# A nanobody against a DUF5071 domain-containing protein

The target is a DUF5071 domain-containing protein from Paenibacillaceae.

Target sequence: MDIKELVPKHKSDFDRINDLKKLSLDQIRPILPDLLEWLQDINWPIAIEVEEILIGFQEELVPHLKNIFNVVDGQWKYFLLYGLIKRLPDEVLVELKEDLERMLYYPTRDEIDEELDDILKKLLQRIM

Starting nanobody, numbered sequentially along the chain: EVQLVESGGGLVQAGGSLRLSCVASGINIGNHRTAWYRQPPGNERDWVATIFRGTINYADSVKGRFTVSRDNAKNTLYLQMNSLEPEDTATYYCWDYNDYIWGQGTLVTVSS

The two are predicted to dock like this:
């Protein structure tokens, strides 16, 4: 089975979510970037379910999160910070320290528009 | 202390209406992603509707009958439920994604 066929096809695609829940993390790993895109708007009905699948990958998320921090999409960053990133254990969160500091002290316009400073300060406090 | 408290549930005949409220204290929900969920008796909790920064989404089963609104001055989320059906019977919960806080729920019973 081509794992890419299990990427949700629309914002209410709970059938694909149910299919993904039957799989191991190893089987899902190749579509991590595709699943992360479903967190761009947590208002989408399936977004919370996708987040629950993704949290199991922990430190494996880090390279993908770093890539997203370079995209001009402040709302995506907002949802990631309040969701997946906040739920990471401190020893994984520390791998993002430089990225969190960059967003706090040298934010891009999209990051300023989302007013990320409160969540960024809370996350950095956890890893001082 | 941080909490969400739902109210407005009760018994209503099919075709009737109810308005649920969710009052937040200890946090300001005005800029948060907040949602209504419901748990029918003996079933899993189902998503009903979400509001974030003026964007509102509804589950297909309630679209056109339910309306979400928020009063930031009162720190309160509302769910107006019209044309109620027996299948709408459930405990209704509000949820704040930003702080991962659930309310305790309010029971809605729709009799045929």
């Amino acid at each position: 089975m081509d794992i890419k066929e299990l990427v949700p096809k629309h914002k209410s695609d709970f059938d694909r979510i149910n299919d993904l829940k039957k799989l191991s993390l190893d089987q899902i790993r190749p579509i991590l970037p595709d699943l992360l895109e479903w967190l761009q708007d947590i208002n989408w009905p399936i977004a919370i379910e996708v987040e629950e699948i993704l949290i199991g990958f922990q430190e494996e998320l880090v390279p993908h999160l770093k890539n997203i921090f370079n995209v001009v999409d402040g709302q995506w960053k907002y949802f990631l910070l309040y969701g997946l990133i906040k739920r990471l254990p401190d020893e994984v969160l520390v791998e993002l320290k430089e990225d969190l500091e960059r967003m706090l002290y040298y934010p891009t316009r999209d990051e300023i528009d989302e007013e990320l400073d409160d969540i960024l300060k809370k996350l950095l406090q956890r890893i001082m | 202390e941080v909490q969400l408290v739902e109210s407005g549930g009760g018994l209503v005949q099919a075709g009737g209406s109810l308005r649920l409220s969710c009052v937040a204290s200890g946090i300001n929900i005005g800029n948060h992603r907040t949602a209504w969920y419901r748990q029918p008796p003996g079933n899993e909790r189902d998503w009903v509707a979400t509001i974030f920064r003026g964007t509102i989404n509804y589950a297909d089963s309630v679209k056109g009958r339910f309306t979400v609104s928020r009063d930031n001055a009162k720190n309160t989320l509302y769910l107006q439920m019209n044309s109620l059906e027996p299948e709408d019977t459930a405990t209704y919960y509000c949820w704040d994604y930003n702080d991962y806080i659930w309310g305790q729920g309010t029971l809605v019973t729709v009799s045929s």

All structures and outcomes here are computed predictions, not laboratory measurements.

## 1. F52L and R53P

When F52L and R53P are introduced into CDR2 of the starting design, the first baseline, predicted binding weakens. In the baseline, F52 rests against the target's Y78 and F79, and R53 forms a salt bridge with its E114. Leucine gives up the aromatic ring, while proline removes the charge and constrains the backbone. The mutant cannot be placed reliably, so the cause is uncertain.

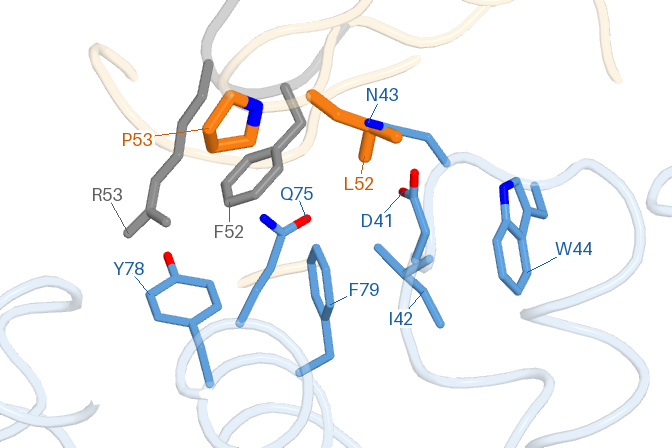
F52L and R53P are overlaid on the earlier pose near target Y78 and F79, with old side chains gray, new ones orange and target residues blue. Only one of the repeated predictions is pictured each time, with dashes for its possible hydrogen bonds; a bond that most other predictions lack is treated as absent in the text.

## 2. W95F and D99Y

In this binder, the CDR3 substitutions W95F and D99Y reduce predicted binding. W95 originally touches target I48, and D99 grazes target K86. A smaller ring and the loss of an acid near lysine could both be costly, but there is no dependable pose to confirm either.

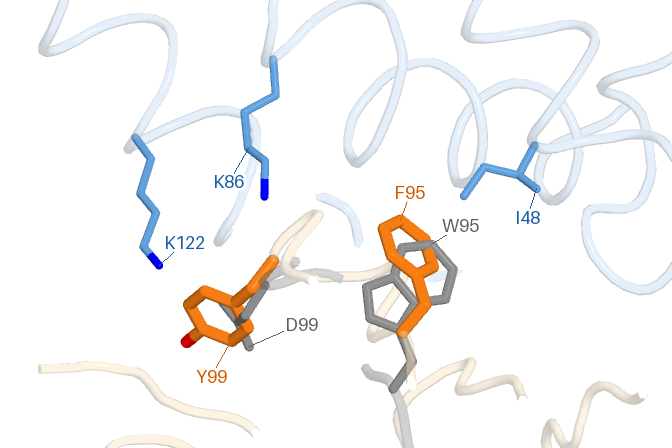
W95F and D99Y are shown with target I48, K86 and K122.

## 3. R53K and N57Y

R53K and N57Y, both in CDR2, leave the predicted hold on the target looser. Lysine keeps the charge that pairs with target E114, whereas tyrosine adds bulk where N57 only brushes target K11 and N43. The mutant's placement is too uncertain to explain the loss.

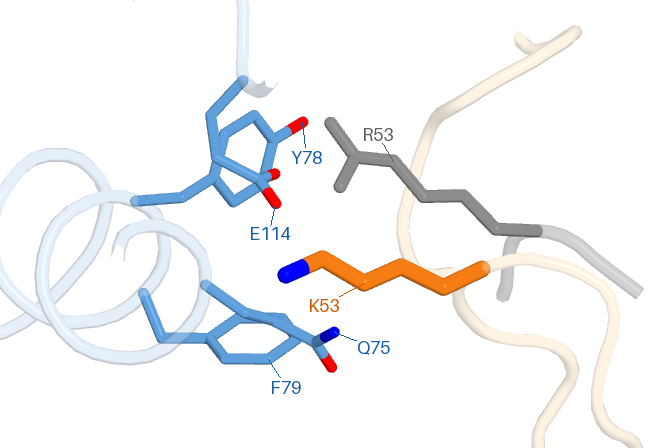
R53K is overlaid on the earlier pose beside target Y78 and E114.

## 4. N98R and Y100W

The predicted effect of N98R and Y100W in CDR3 is detrimental. Baseline N98 hydrogen-bonds to target Y78, touches Y82 and uses its backbone to bond with K86. The binder's Y100 hydrogen-bonds to target E51 and lies against R87. Both replacements are larger and may fit poorly, though no trustworthy pose emerges.

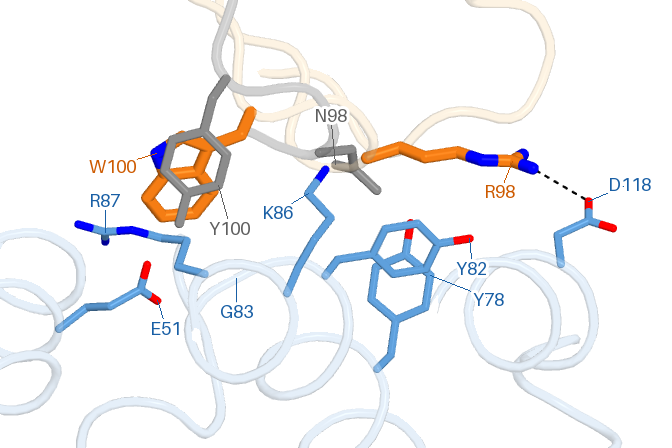
N98R and Y100W are shown with target E51, Y78, Y82, K86 and R87.

## 5. R33L and Y97F

The prediction for R33L in CDR1 with Y97F in CDR3 is a gain in binding. Leucine gives up arginine's hydrogen bond to the backbone of target I42 but lies against I42, N43 and F79. F97 stays against target I42, F79, Y82 and G83, losing tyrosine's hydrogen bonds and its contacts with I48 and E51. The binder's N57 gains a bond to the target's N43 backbone.

Burying polar groups costs hydration, so this largely nonpolar patch may suit the oilier pair. The mutant becomes the baseline.

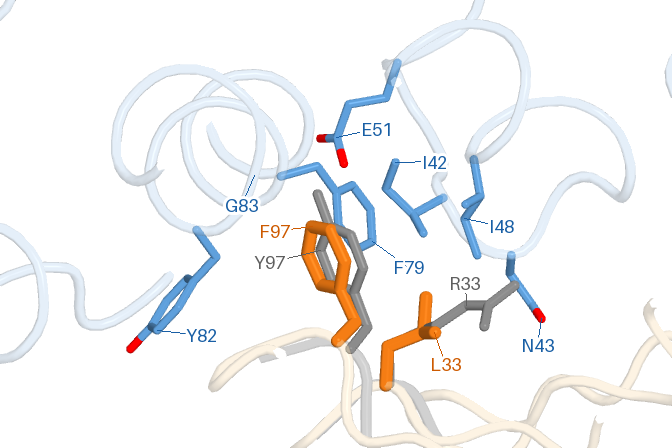
R33L and Y97F are shown with target I42, N43, F79, Y82 and G83.

## 6. T50I and F97W

One would expect the mutant with T50I in CDR2 and F97W to bind far more tightly than the baseline. Isoleucine extends threonine's contact with target N43 to P45, and tryptophan offers a broader ring to the same target residues that F97 touches. The binder's W47 and N57 now meet target W44, and F52 reaches Q75, although binder Y100 leaves target G83. Fuller packing is the likely explanation, and both substitutions are kept.

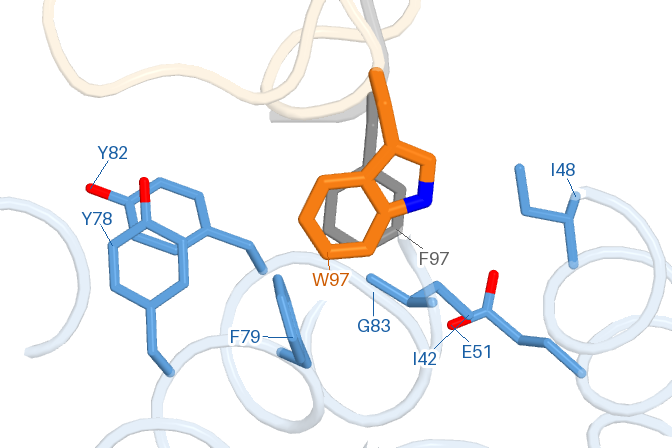
F97W is shown among target I42, F79, Y82 and G83.

## 7. T55S, D99E and Y100R

Introducing T55S in CDR2 with D99E and Y100R improves predicted binding. S55 hydrogen-bonds to target N43, which threonine only skims. The longer E99 turns a marginal contact with target K86 into a salt bridge. Y100 has no lasting contact in this baseline, whereas R100 pairs with target E51, despite the like charge of the target's R87 nearby. These polar matches plausibly share the credit, and all three are carried forward.

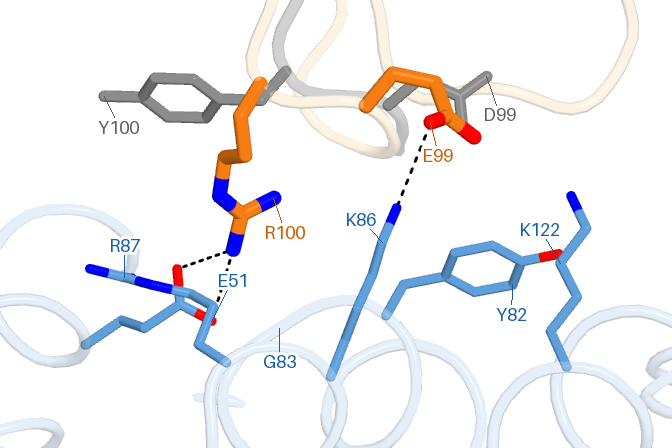
D99E and Y100R are shown with target E51, K86 and R87.

## 8. I29L and I51T

I29L in CDR1 and I51T in CDR2 hardly alter predicted binding. Neither isoleucine engages the target steadily. L29 remains disengaged and T51 only grazes target N43, consistent with peripheral positions. The baseline stands.

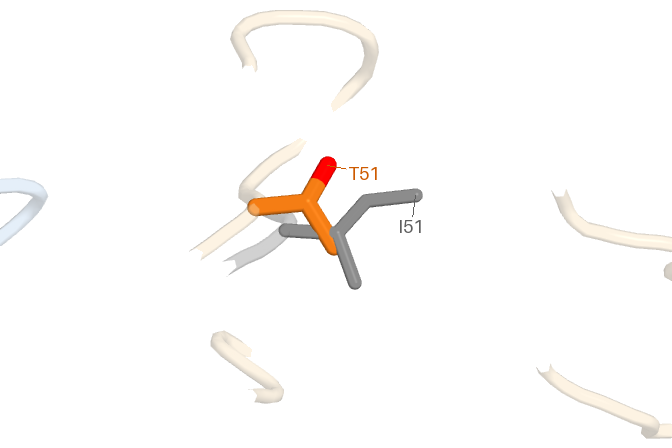
I51T is shown with no target residue close enough to draw.

## 9. F52S and N57Y

F52S and N57Y leave the modelled hold much looser. Serine abandons the ring's contacts with target Q75, Y78 and F79. Y57 touches target I42 and W44 but loses asparagine's bond to the N43 backbone. The binder's I50 and S55 also lose their links to N43, while several binder residues acquire contact with target W44, suggesting a shifted fit. The baseline is unchanged.

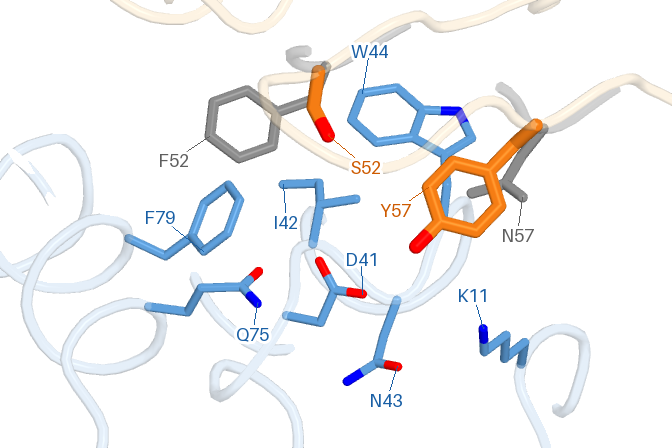
F52S and N57Y are shown with target N43, W44, Q75 and F79.

## 10. N57Y and E99R

The computed effect of N57Y with E99R is strongly detrimental. Y57 again forfeits the bond to target N43, this time touching I42, and binder I50 slips off target N43 and P45. R99 replaces the salt bridge to target K86 with a positive charge near both K86 and K122, which probably repel it. Neither substitution is kept.

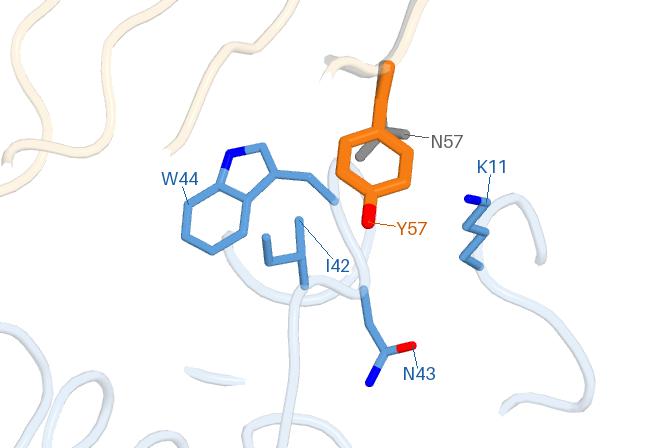
N57Y is shown beside target I42, N43 and W44.

## 11. F52L and N98A

The prediction for F52L with N98A is a large loss of binding. Leucine retains target Y78 and F79 but trades Q75 for I42. Alanine keeps the contact with target Y82 and the backbone bond to K86, yet cannot hydrogen-bond to Y78. Binder I50 and S55 lose their usual partners too, so these smaller side chains may fail to hold the loops in place.

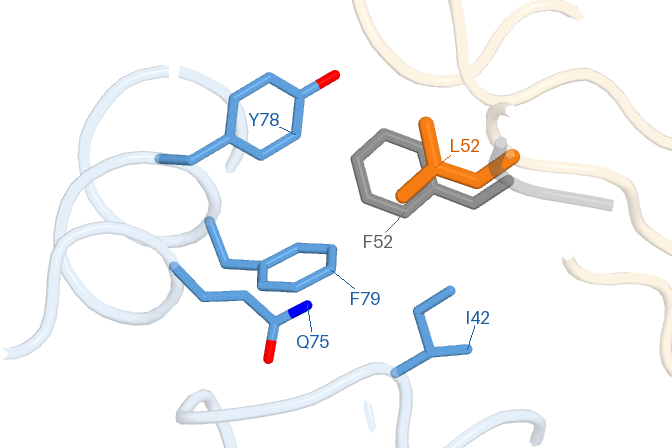
F52L is shown with target I42, Q75, Y78 and F79.

## 12. F52D and R100E

One would expect the F52D and R100E mutant to bind much more weakly. Aspartate puts a charge by a hydrophobic surface and only brushes target I42 and F79. E100 rests against target K86, having lost the salt bridge to E51, which should now repel it. The binder's I50 and S55 again let go of target N43.

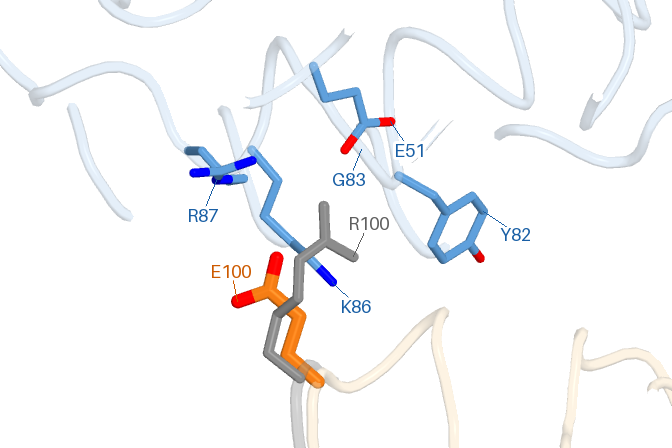
R100E is shown with target E51, K86 and R87.

## 13. S55M and N98Y

When S55M and N98Y enter the baseline, predicted binding falls sharply. Methionine loses serine's hydrogen bond to target N43. Y98 preserves asparagine's interactions and adds packing against target Y78, and binder R100 gains a salt bridge to target E52. However, the backbone bond from binder N31 to target Y78 disappears, as does the bridge from binder E99 to target K86. The bulky ring may disturb its neighbors.

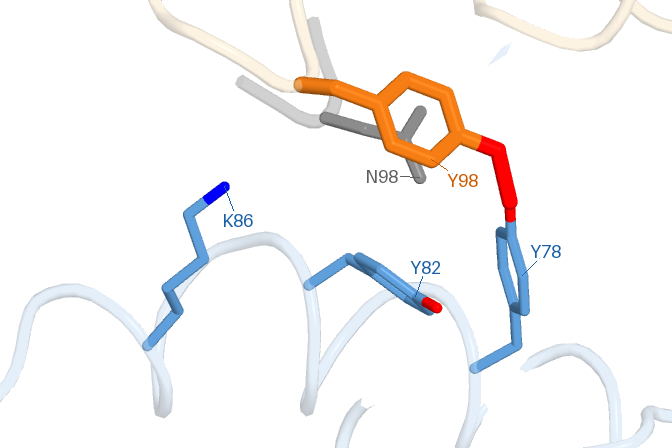
N98Y is shown with target Y78, Y82 and K86.

## 14. R53K and R100G

In this binder, R53K and R100G greatly reduce predicted binding. Lysine maintains the salt bridge to target E114, but glycine makes no lasting contact in place of arginine's bridge to E51. Binder W97 loses a hydrogen bond it makes to E51 in the baseline, and binder E99 parts from target K86. The contacts point toward a loosened CDR3, although R100G is not tested alone.

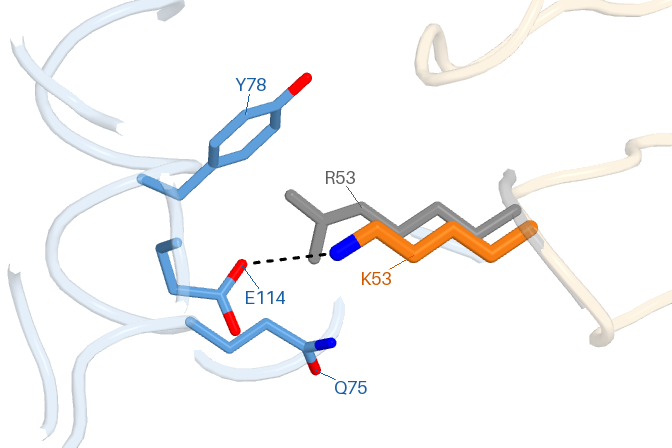
R53K is shown with target Q75, Y78 and E114.

## 15. L33I, F52S and E99D

L33I, F52S and E99D leave the predicted hold far looser. I33 keeps target I42 but exchanges N43 for Y78 and F79, and D99 still pairs with target K86. S52 finds a hydrogen bond to target N43, which apparently does not make up for the aromatic packing surrendered.

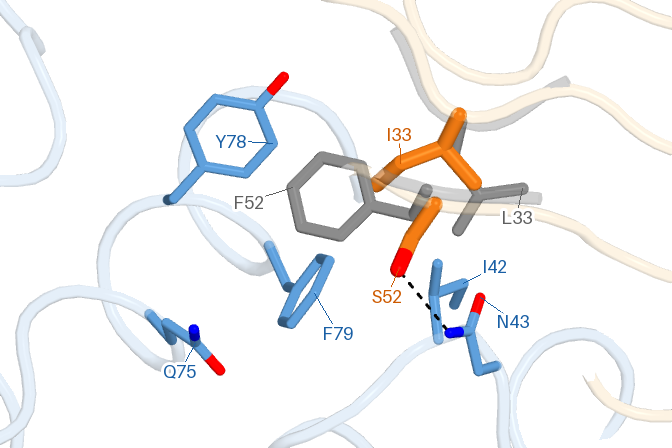
L33I and F52S are shown with target I42, N43, Y78 and F79.

## 16. I50T and N98F

The predicted effect of I50T and N98F is strongly unfavorable. Restoring threonine loses target P45 and leaves only a glancing contact with N43. F98 lies against target Y78 and Y82 without the hydrogen bond to Y78. As with N98Y, binder N31 and E99 lose their polar links, suggesting that a ring at position 98 is disruptive.

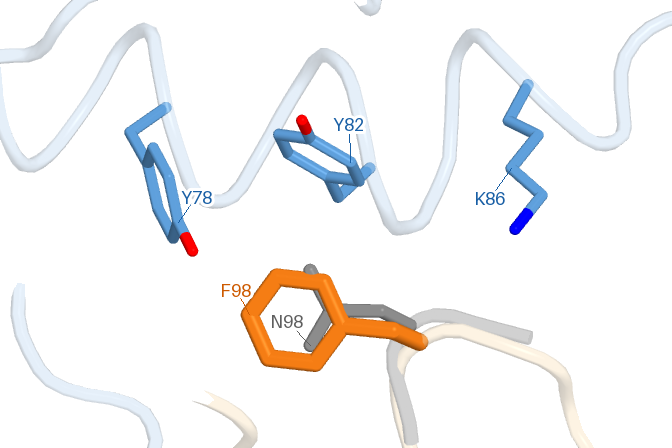
N98F is shown with target Y78, Y82 and K86.

## 17. F52A and N98K

The prediction for F52A with N98K is a steep loss of binding. Alanine removes the ring that meets target Y78 and F79, while lysine puts a long, charged chain at a neutral site near target K86. With no reliable pose, these explanations remain tentative.

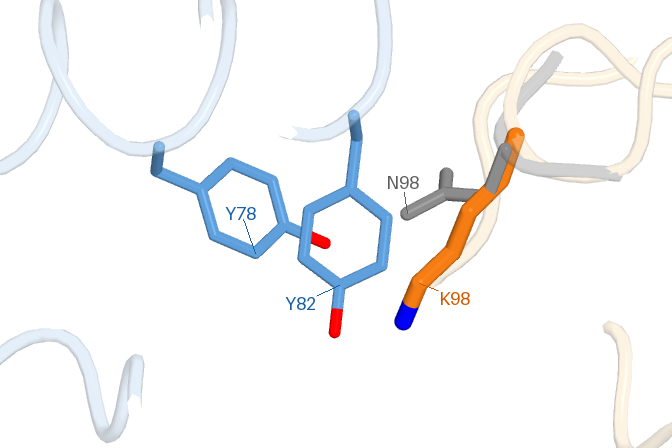
N98K is shown with target Y78 and Y82.

## 18. L33F and S55T

One would expect the L33F and S55T mutant to bind more weakly. F33 keeps target I42 and trades N43 for W44 and F79. T55 touches target I42 instead of bonding to N43. Binder I50 moves from target N43 and P45 to W44, so the added bulk seems to displace a good fit.

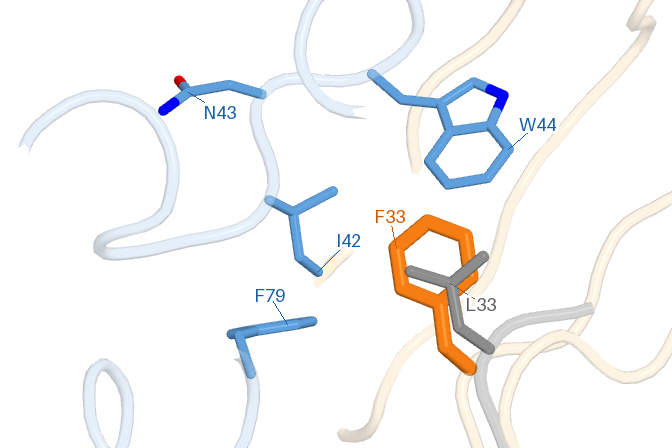
L33F is shown with target I42, N43, W44 and F79.

## 19. N57S and N98P

Introducing N57S and N98P weakens predicted binding greatly. Serine loses target N43 and W44, merely skimming K11. Proline keeps contact with target Y82, but it lacks both the side-chain amide that bonds to Y78 and a backbone NH, and the bond to K86 vanishes as well. Polar anchors are thus lost in both CDR2 and CDR3.

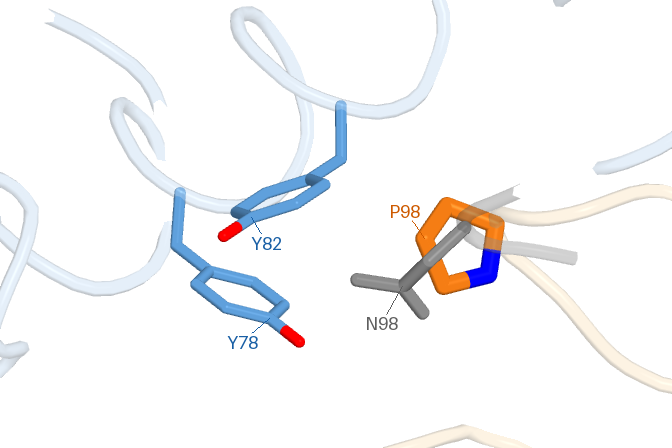
N98P is shown with target Y78 and Y82.

## What the target wants from a binder

The best design is mutant 7, carrying R33L, T50I, T55S, Y97W, D99E and Y100R. Its interface is modelled with confidence, and it is predicted to bind far better than the starting nanobody.

Final sequence: EVQLVESGGGLVQAGGSLRLSCVASGINIGNHLTAWYRQPPGNERDWVAIIFRGSINYADSVKGRFTVSRDNAKNTLYLQMNSLEPEDTATYYCWDWNERIWGQGTLVTVSS

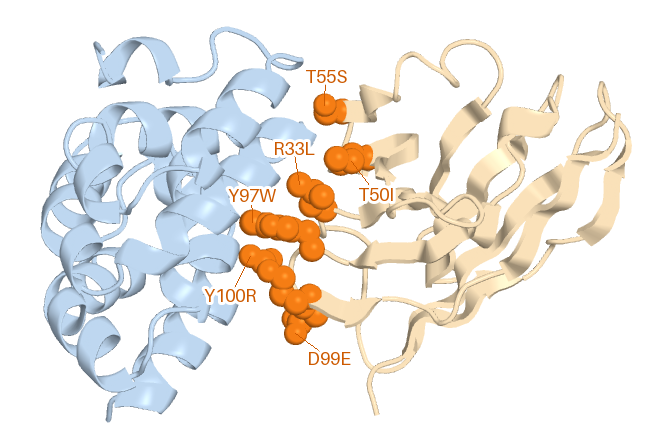
The final complex is shown with the target pale blue, the binder pale orange and the substituted side chains as orange spheres.

The predictions favor a well-fitted hydrophobic center. In the binder, W97 covers target I42, F79, Y82 and G83, and F52 meets Q75, Y78 and F79. The aliphatic L33 and I50 fit along the target's I42 to P45 loop, supported by the binder's framework W47 on target W44 and P45 and its W95 on target I48.

Around this center, the predictions favor compact hydrogen-bonding residues: binder S55 and N57 for target N43, and binder N98 for target Y78 and K86. They also favor complementary charges, with the binder positive at 53 for target E114, negative at 99 for K86 and positive at 100 for E51.

They disfavor shrinking F52, replacing N57 or N98, enlarging residue 55 and reversing the charge at 99 or 100. Because substitutions are always made together, each preference is an inference. New contacts alone are a poor guide, since several mutants add contacts with target W44 while losing those with N43, and all of these are predicted to bind more weakly.